The target is a transcriptional regulator of the AlpA family from Sutterellaceae, and the binder is an antibody Fv, with residues numbered sequentially along each chain as shown.

Target sequence: MDNTTLLMDQAAVAAFMGISVTTFKHRRYSDKTRFPKPVEGLSAKLYWKREDIRKYVDGLGYLTEAAGQQTTTEPKSA

Starting design, heavy-chain and light-chain variable domains: VH: QVQLQESGPGLVQPSQSLSITCTVSGFSFTDRIYHWVRQSPGKGLEWLGVIAYDDDTIYNAAFISRLSISKDNSKSQVFFKMNSLQTNDTAIYFCVRLDDDKGALGYWGQGTLVTVSA VL: DVLMTQTPLSLPVSLGDQASISCRSSQTLYKPNIPQYLEWYLQKPGQSPKLLIYKASNRYSGVPDRFSGSGSGTDFTLKISRVEAADLGVYYCFQSHHDPLTFGGGTKLEIK

Co-folded model of the target and the binder:
Amino acid sequence: MDNTTLLMDQAAVAAFMGISVTTFKHRRYSDKTRFPKPVEGLSAKLYWKREDIRKYVDGLGYLTEAAGQQTTTEPKSA
Amino acid sequence: QVQLQESGPGLVQPSQSLSITCTVSGFSFTDRIYHWVRQSPGKGLEWLGVIAYDDDTIYNAAFISRLSISKDNSKSQVFFKMNSLQTNDTAIYFCVRLDDDKGALGYWGQGTLVTVSA
Amino acid sequence: DVLMTQTPLSLPVSLGDQASISCRSSQTLYKPNIPQYLEWYLQKPGQSPKLLIYKASNRYSGVPDRFSGSGSGTDFTLKISRVEAADLGVYYCFQSHHDPLTFGGGTKLEIK
């Protein structure tokens, strides 16, 4: 469990994004041109920089709103 | 015409192992994500696990001690194995491919009924 | 495990009626900037489930526009504006925000 680490494994990235590990794998594959690259040469286990994931997630909101698409909408009546 | 077809034993005795083969046709087999789901009268639809394009697997924790999912790219087949079956494992077992663009379970096999009875 | 609670369990209708089916999750599916991975499936007797709605509100390919999904957070709704005979069966919601992935218990849409 990382408390203050700059690096996140697959499970930590999924938790950060609020999705299942299964859905994380799907997003990484389907959005591979934008999805952050893992840190190269660190180990056989894949790790991502927390800041890269944060920027990716922040960018999803901007791109969606700019394009007029609502894929991450907050509920209007919830 | 995407097709997934499950082939299983039909009848299994308690404490035995279940093996189901999912044969895939009508699209490229590799670089896809395959799920297993079952349906029973007692528990409805249950997600069992998934094998990703890189052969990494994720299992429902309730089944992890007795479940194994694998695949063979050369045969276009996904394999499901579950050990130590009991009567409450009687269900229809489905092989399901993720629709990559939608992130959703878009392609379902017809299912295979597995009955666990002495 | 995230519990997906569907109401009603059975929904009797006349053909041409509007139908509304509720799905409530025990944990939120909302995270800013992240799609809400909530799906709706229809299973007709003797068939496999078929995907209707993905990401809460998007119709899958070939699904008529009389089907609409809405909601966010913990409360989601599937509406059918004019029920046809082909729409009868059991509707399931499904979430992939939390491990393990979980289905709702189902809502049977049937003729009065």

Every structure and every binding outcome described here was computed by a model, and none was measured in a laboratory.

## Light-chain L101Y

The first design replaced Leu101, in the third CDR loop of the light-chain, with tyrosine. Judged against the reference, which at this point was the starting design, the L101Y design's predicted hold on the target was far looser. The reference stayed as it was.

In the reference, light-chain Leu101 packed against the target's Thr22, a small nonpolar contact beside a residue that carries a methyl group. With tyrosine there, the model could not settle on a trustworthy placement, so no new contact can be read with any confidence. A likely reason is size: tyrosine is much bulkier than leucine and brings a polar hydroxyl, and the space by Thr22 may not accommodate it.

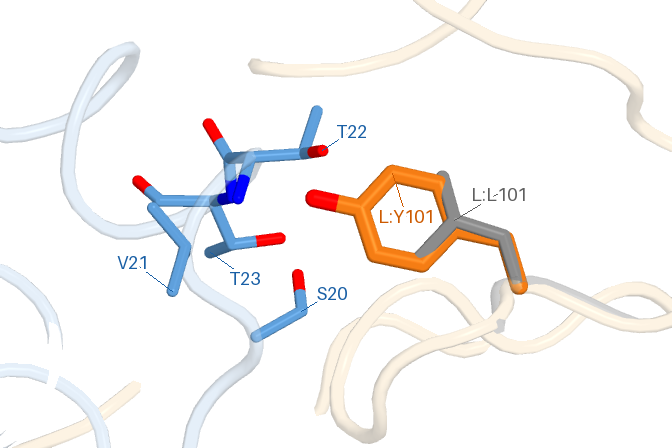
Light-chain L101Y laid onto the earlier design's pose, with the old side chain in gray, the new one in orange, and target residues Ser20, Val21, Thr22 and Thr23 in blue. Dashes in these pictures mark polar contacts in a single prediction; the discussion ignores those that don't recur across predictions.

## Heavy-chain G103I

Next, Gly103 in the third CDR loop of the heavy-chain became isoleucine. Binding-wise, the G103I design was predicted to be improved, and it became the new reference.

Glycine has no side chain to offer, and heavy-chain Gly103 had only grazed the target's His26. Isoleucine at the same position packed against His26, Arg27 and Ser30. Heavy-chain Asp100, in the same loop, also gained a hydrogen bond from its backbone to Ser30, while heavy-chain Val50 lost its packing on Thr22. The gain probably came from the added nonpolar surface, which covered a stretch of the target that glycine had left almost untouched.

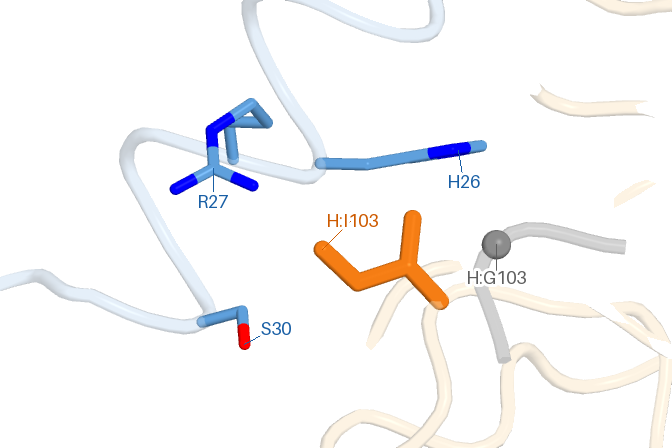
Heavy-chain G103I, shown with target residues His26, Arg27 and Ser30.

## Light-chain L101N

This design returned to light-chain position 101, this time exchanging leucine for asparagine. The way I see it, L101N was a large loss for predicted binding, and the reference was kept.

Leu101 had packed on the target's Thr22. Asparagine made only glancing contact with Thr22 and Ser20. Nearby, light-chain His97 picked up packing on Ile19, but that did not make up the difference in the prediction. Asparagine is shorter than leucine and polar, so it probably could not replace the lost nonpolar contact. Tyrosine had fared just as poorly here, which suggests that both size and greasiness matter at this position.

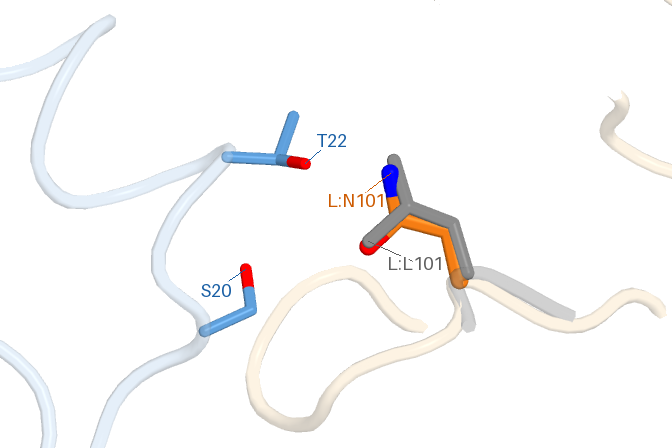
Light-chain L101N, shown with target residues Ser20 and Thr22.

## Heavy-chain D54W

Here Asp54, in the second CDR loop of the heavy-chain, was changed to tryptophan. For the D54W design, binding to the target probably deteriorated, and the reference did not change.

In the reference, heavy-chain Asp54 formed a salt bridge with the target's Lys25. Tryptophan held no lasting contact with the target at all, and heavy-chain Asp56, two residues along, lost its packing on Lys25 as well. The simplest inference is about charge: this side of the target is rich in lysine and arginine, and tryptophan, though large and aromatic, cannot pair with a positive charge as aspartate does.

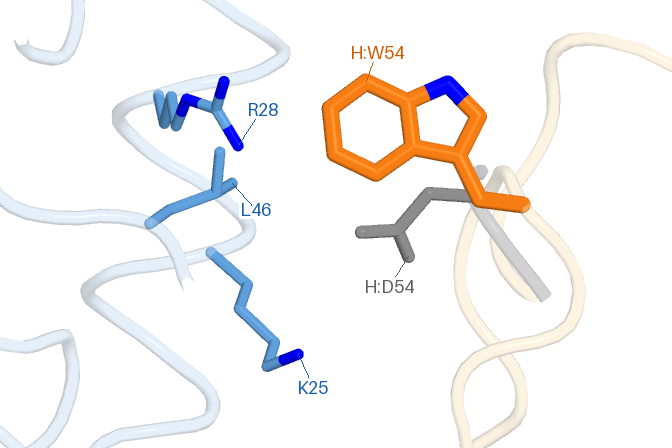
Heavy-chain D54W, shown with target residues Lys25, Arg28 and Leu46.

## Heavy-chain D100S

Attention moved to Asp100, in the third CDR loop of the heavy-chain, which became serine. D100S was likely a wash, and the reference was retained.

Heavy-chain Asp100 had done two things: its side chain packed on the target's Tyr29, and its backbone hydrogen-bonded to Ser30. Serine, smaller and uncharged, lost the packing on Tyr29 but kept the hydrogen bond to Ser30. Since that bond comes from the backbone, it does not require any particular side chain, which may be why the swap cost so little in the prediction.

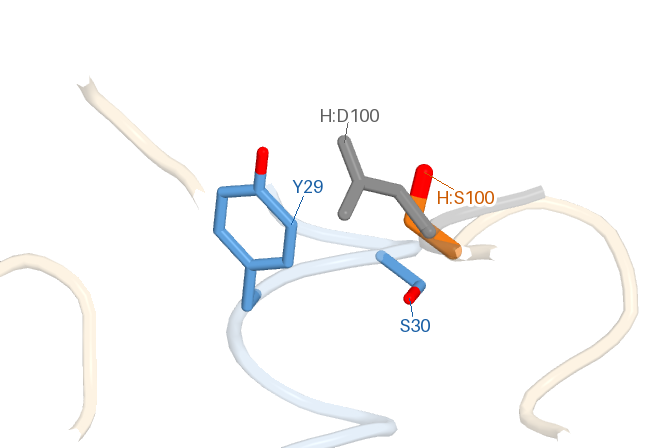
Heavy-chain D100S, shown with target residues Tyr29 and Ser30.

## Light-chain P32L

This design swapped Pro32, in the first CDR loop of the light-chain, for leucine. The P32L design was predicted to be no different from the reference in binding, so the reference carried on.

Proline had only brushed against the target's Val57, and leucine did the same. Leucine is flexible and nonpolar and could in principle have added contact with a residue like valine, but the model showed no such gain. With so little contact before or after, a flat result is what one would expect.

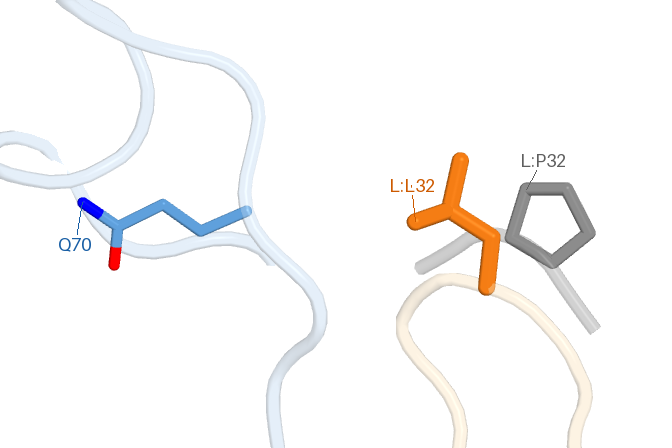
Light-chain P32L, shown with target residue Gln70.

## Heavy-chain D100E

Heavy-chain position 100 came up again, with aspartate lengthened to glutamate. Judged against the reference, the D100E design's predicted hold on the target was neither firmer nor looser, and the reference stood.

Glutamate keeps the negative charge and adds one carbon to the side chain. It reproduced both of aspartate's contacts, the packing on the target's Tyr29 and the backbone hydrogen bond to Ser30. Elsewhere, the side chain of light-chain Lys31 gained a hydrogen bond to the backbone of Phe16, with no visible benefit in the prediction. The near-identical chemistry and contacts fit the unchanged result.

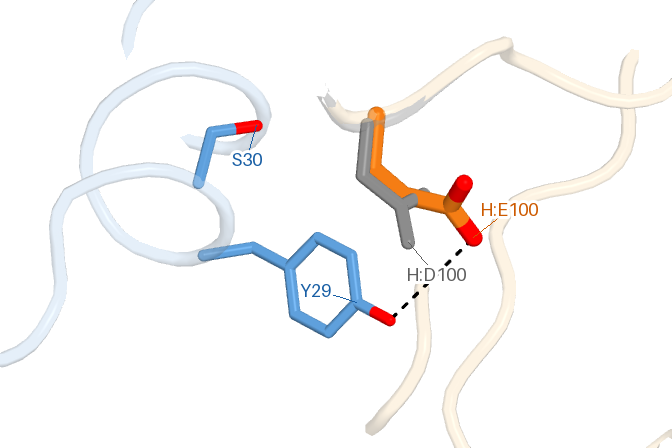
Heavy-chain D100E, shown with target residues Tyr29 and Ser30.

## Heavy-chain Y53P

In this design Tyr53, in the second CDR loop of the heavy-chain, became proline. Binding-wise, the Y53P design was predicted to be greatly improved, and it became the new reference.

Heavy-chain Tyr53 had packed on the target's Tyr29, and the smaller proline still did. The larger differences lay around it. Heavy-chain Ala52 now packed on Tyr29 too, and heavy-chain Asp54 formed a salt bridge with Arg28 and a hydrogen bond to Tyr29. There were losses as well: the backbone hydrogen bond from heavy-chain Asp31 to Tyr29 disappeared, as did the packing of heavy-chain Asp100 on Tyr29 and its backbone bond to Ser30. The new pairing of opposite charges at Arg28 may account for part of the gain, but the contacts alone do not show why the improvement was so large.

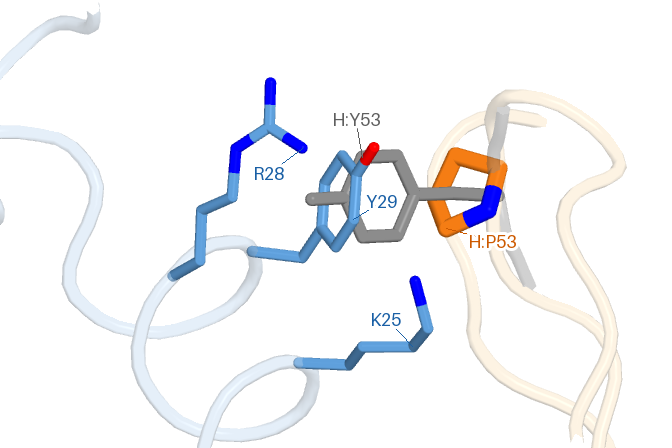
Heavy-chain Y53P, shown with target residues Lys25, Arg28 and Tyr29.

## Light-chain I34T

Ile34, in the first CDR loop of the light-chain, was changed to threonine. The way I see it, I34T was a loss for predicted binding, and the reference was kept.

Light-chain Ile34 had packed on the target's Val57, one nonpolar side chain against another. Threonine gave that up and instead made a hydrogen bond from its side chain to the backbone of Met17. Light-chain His97 also lost its packing on Ile19, while heavy-chain Asp31 gained a salt bridge with Lys32. Threonine is smaller and more polar than isoleucine, so the loss of nonpolar contact with Val57 probably outweighed the new polar contacts.

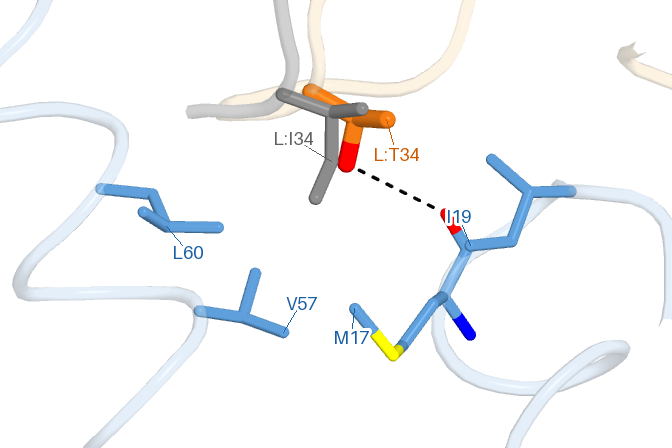
Light-chain I34T, shown with target residues Met17, Ile19, Val57 and Leu60.

## Light-chain Y37R

This design put arginine in place of Tyr37, also in the first CDR loop of the light-chain. For the Y37R design, binding to the target probably deteriorated sharply, and the reference remained in place.

Light-chain Tyr37 was a busy residue. It packed on the target's Ile19 and Thr23 and hydrogen-bonded to Arg27. With arginine there, the model offered no placement worth trusting, so its contacts cannot be compared. Charge offers a likely explanation: arginine would bring a second positive charge towards Arg27, where light-chain Lys55 already sat as a like charge, and it would give up the aromatic ring.

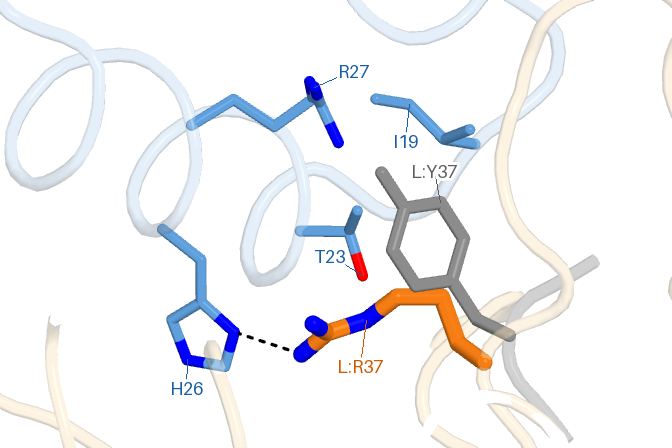
Light-chain Y37R, shown with target residues Ile19, Thr23, His26 and Arg27.

## Light-chain K31T

Lys31, again in the first CDR loop of the light-chain, was replaced by threonine. K31T was likely a wash, and the reference stayed.

In the reference, the long lysine side chain packed on the target's Met17 and Gly18. Threonine, shorter and uncharged, traded that for a side-chain hydrogen bond to the backbone of Gly18. Light-chain Ser72 also came to pack on Pro75. One modest contact seems to have stood in for another, and the positive charge does not appear to have been needed.

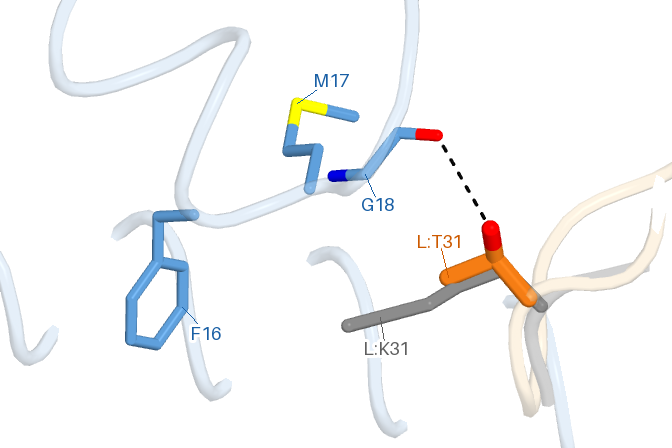
Light-chain K31T, shown with target residues Phe16, Met17 and Gly18.

## Light-chain S57G

Here Ser57, in the second CDR loop of the light-chain, became glycine. The S57G design was no different from the reference in predicted binding, which left the reference unchanged.

Light-chain Ser57 had no lasting contact with the target, and Gly57 merely skimmed Gln69. Removing a small side chain that was not touching anything would be expected to matter little.

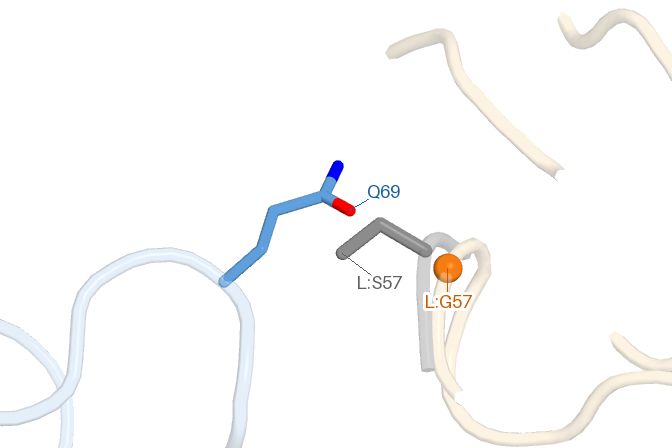
Light-chain S57G, shown with target residue Gln69.

## Heavy-chain I33V

Ile33, in the first CDR loop of the heavy-chain, was trimmed to valine. Judged against the reference, the I33V design's predicted hold on the target was looser, and the reference was not replaced.

Heavy-chain Ile33 had packed on three target residues, Lys25, His26 and Tyr29. Valine is only one carbon smaller, yet it kept just the contact with His26. Heavy-chain Asp31 gained a salt bridge with Lys32, which evidently did not compensate in the model. The shorter side chain probably could not cover the same surface.

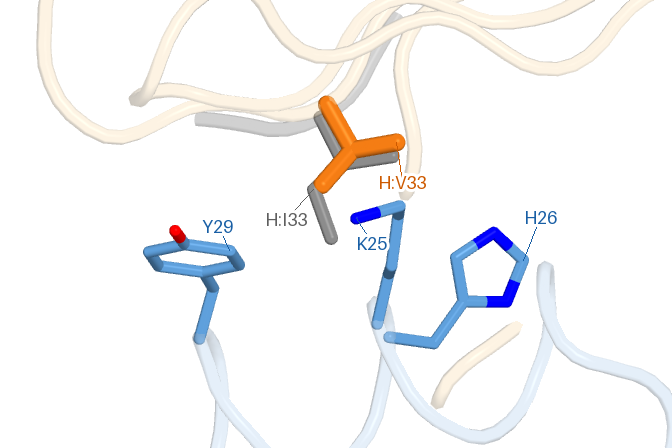
Heavy-chain I33V, shown with target residues Lys25, His26 and Tyr29.

## Light-chain N33P

Asn33, in the first CDR loop of the light-chain, was changed to proline. Binding-wise, the N33P design was predicted to be unchanged, and the reference held its place.

Light-chain Asn33 had packed on the target's Val57 and Gly61. Proline kept both and added Leu60, a sensible match for a less polar side chain. In exchange, light-chain Lys31 lost its packing on Met17 and Gly18, and light-chain Tyr37 lost its packing on Ile19. The local gain and the losses nearby may roughly have cancelled out.

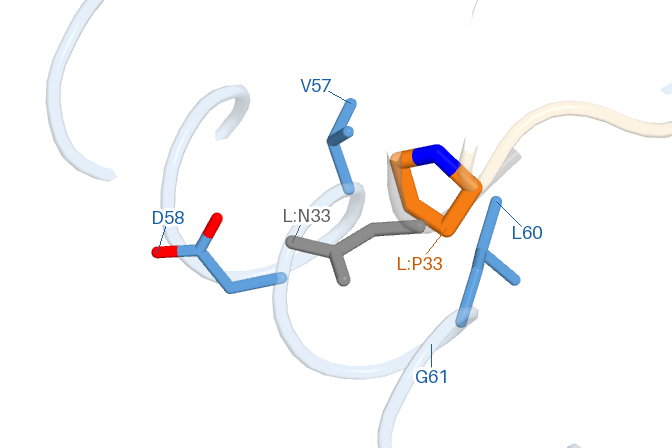
Light-chain N33P, shown with target residues Val57, Asp58, Leu60 and Gly61.

## Heavy-chain H35R

This design exchanged His35, in the first CDR loop of the heavy-chain, for arginine. The way I see it, H35R was a large loss for predicted binding, and the reference was kept.

Heavy-chain His35 had hydrogen-bonded to the target's His26, and arginine preserved that bond. The damage showed elsewhere: heavy-chain Asp56 lost a hydrogen bond to Gln10, and heavy-chain Ile103 lost its packing on Ser30. Arginine is larger than histidine and carries a full positive charge, so it may have disturbed its surroundings, but these contacts do not fully explain so large a drop.

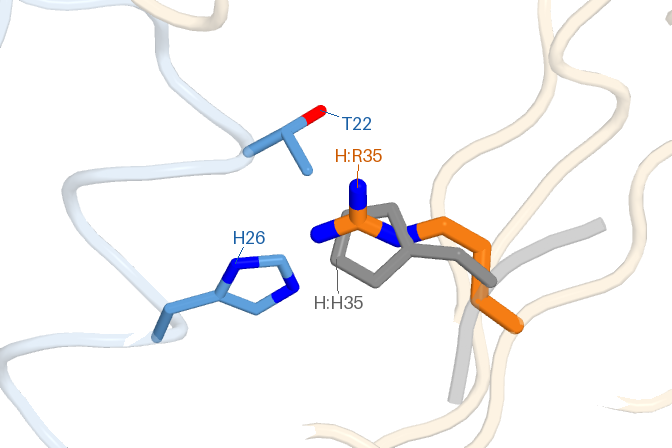
Heavy-chain H35R, shown with target residues Thr22 and His26.

## Heavy-chain D100P

Heavy-chain Asp100 was changed once more, now to proline. For the D100P design, binding to the target probably persisted unchanged, and the reference stayed as it was.

Since Y53P, heavy-chain Asp100 had barely met the target, just grazing Ser30. Proline packed on Ser30 properly, and heavy-chain Asp31 gained a salt bridge with Lys32. Neither addition moved the prediction, and the contacts do not say why.

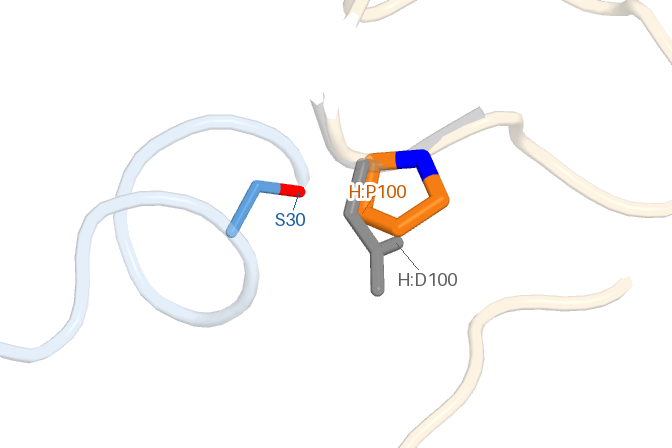
Heavy-chain D100P, shown with target residue Ser30.

## The final design

The best design overall was the one that carried heavy-chain G103I + Y53P, and it was predicted to bind far better than the starting design.

Final design, heavy-chain and light-chain variable domains: VH: QVQLQESGPGLVQPSQSLSITCTVSGFSFTDRIYHWVRQSPGKGLEWLGVIAPDDDTIYNAAFISRLSISKDNSKSQVFFKMNSLQTNDTAIYFCVRLDDDKIALGYWGQGTLVTVSA VL: DVLMTQTPLSLPVSLGDQASISCRSSQTLYKPNIPQYLEWYLQKPGQSPKLLIYKASNRYSGVPDRFSGSGSGTDFTLKISRVEAADLGVYYCFQSHHDPLTFGGGTKLEIK

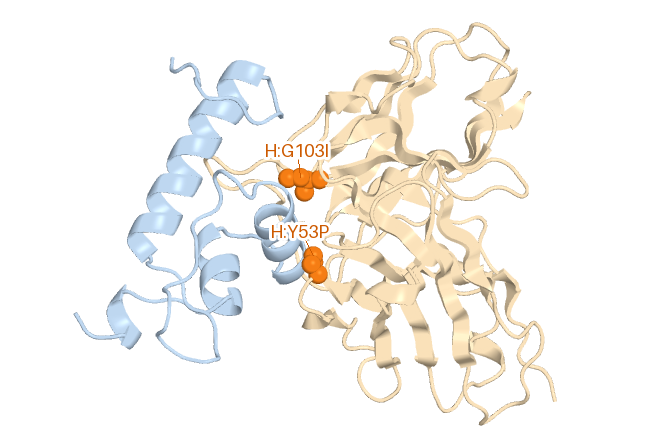
The whole final complex, with the target in pale blue, the binder in pale orange, and the side chains that differ from the start as orange spheres.

## What this target wants from a binder

The predictions favor nonpolar side chains of the right size at a few key positions. On the heavy-chain, Ile103 covers His26, Arg27 and Ser30, where glycine left a gap, and Ile33 does better than the slightly smaller valine. On the light-chain, Leu101 belongs against Thr22, where both tyrosine and asparagine were costly, and Ile34 suits Val57 better than threonine did.

They also favor negative charge facing the target's basic helix. Heavy-chain Asp54 paired with Lys25 in one reference and with Arg28 in the final design, and tryptophan was a poor substitute. Heavy-chain Asp56 makes a salt bridge with Lys25, though it was never changed itself. Proline at heavy-chain position 53 goes with this arrangement, for reasons only partly visible.

Light-chain Tyr37 and heavy-chain His35 look best left alone. Arginine was the only replacement tried at either, so the case is strongest against arginine there, and adding positive charge near Arg27 looks especially unwise.

Other positions appear forgiving. Heavy-chain position 100 took serine, glutamate and proline without a predicted change, though proline was tried only after Y53P. Light-chain positions 31, 32, 33 and 57 each accepted the one replacement tested. A new contact is not a gain in itself, either: the salt bridge between heavy-chain Asp31 and Lys32 appeared in three designs, and none was predicted to beat its reference.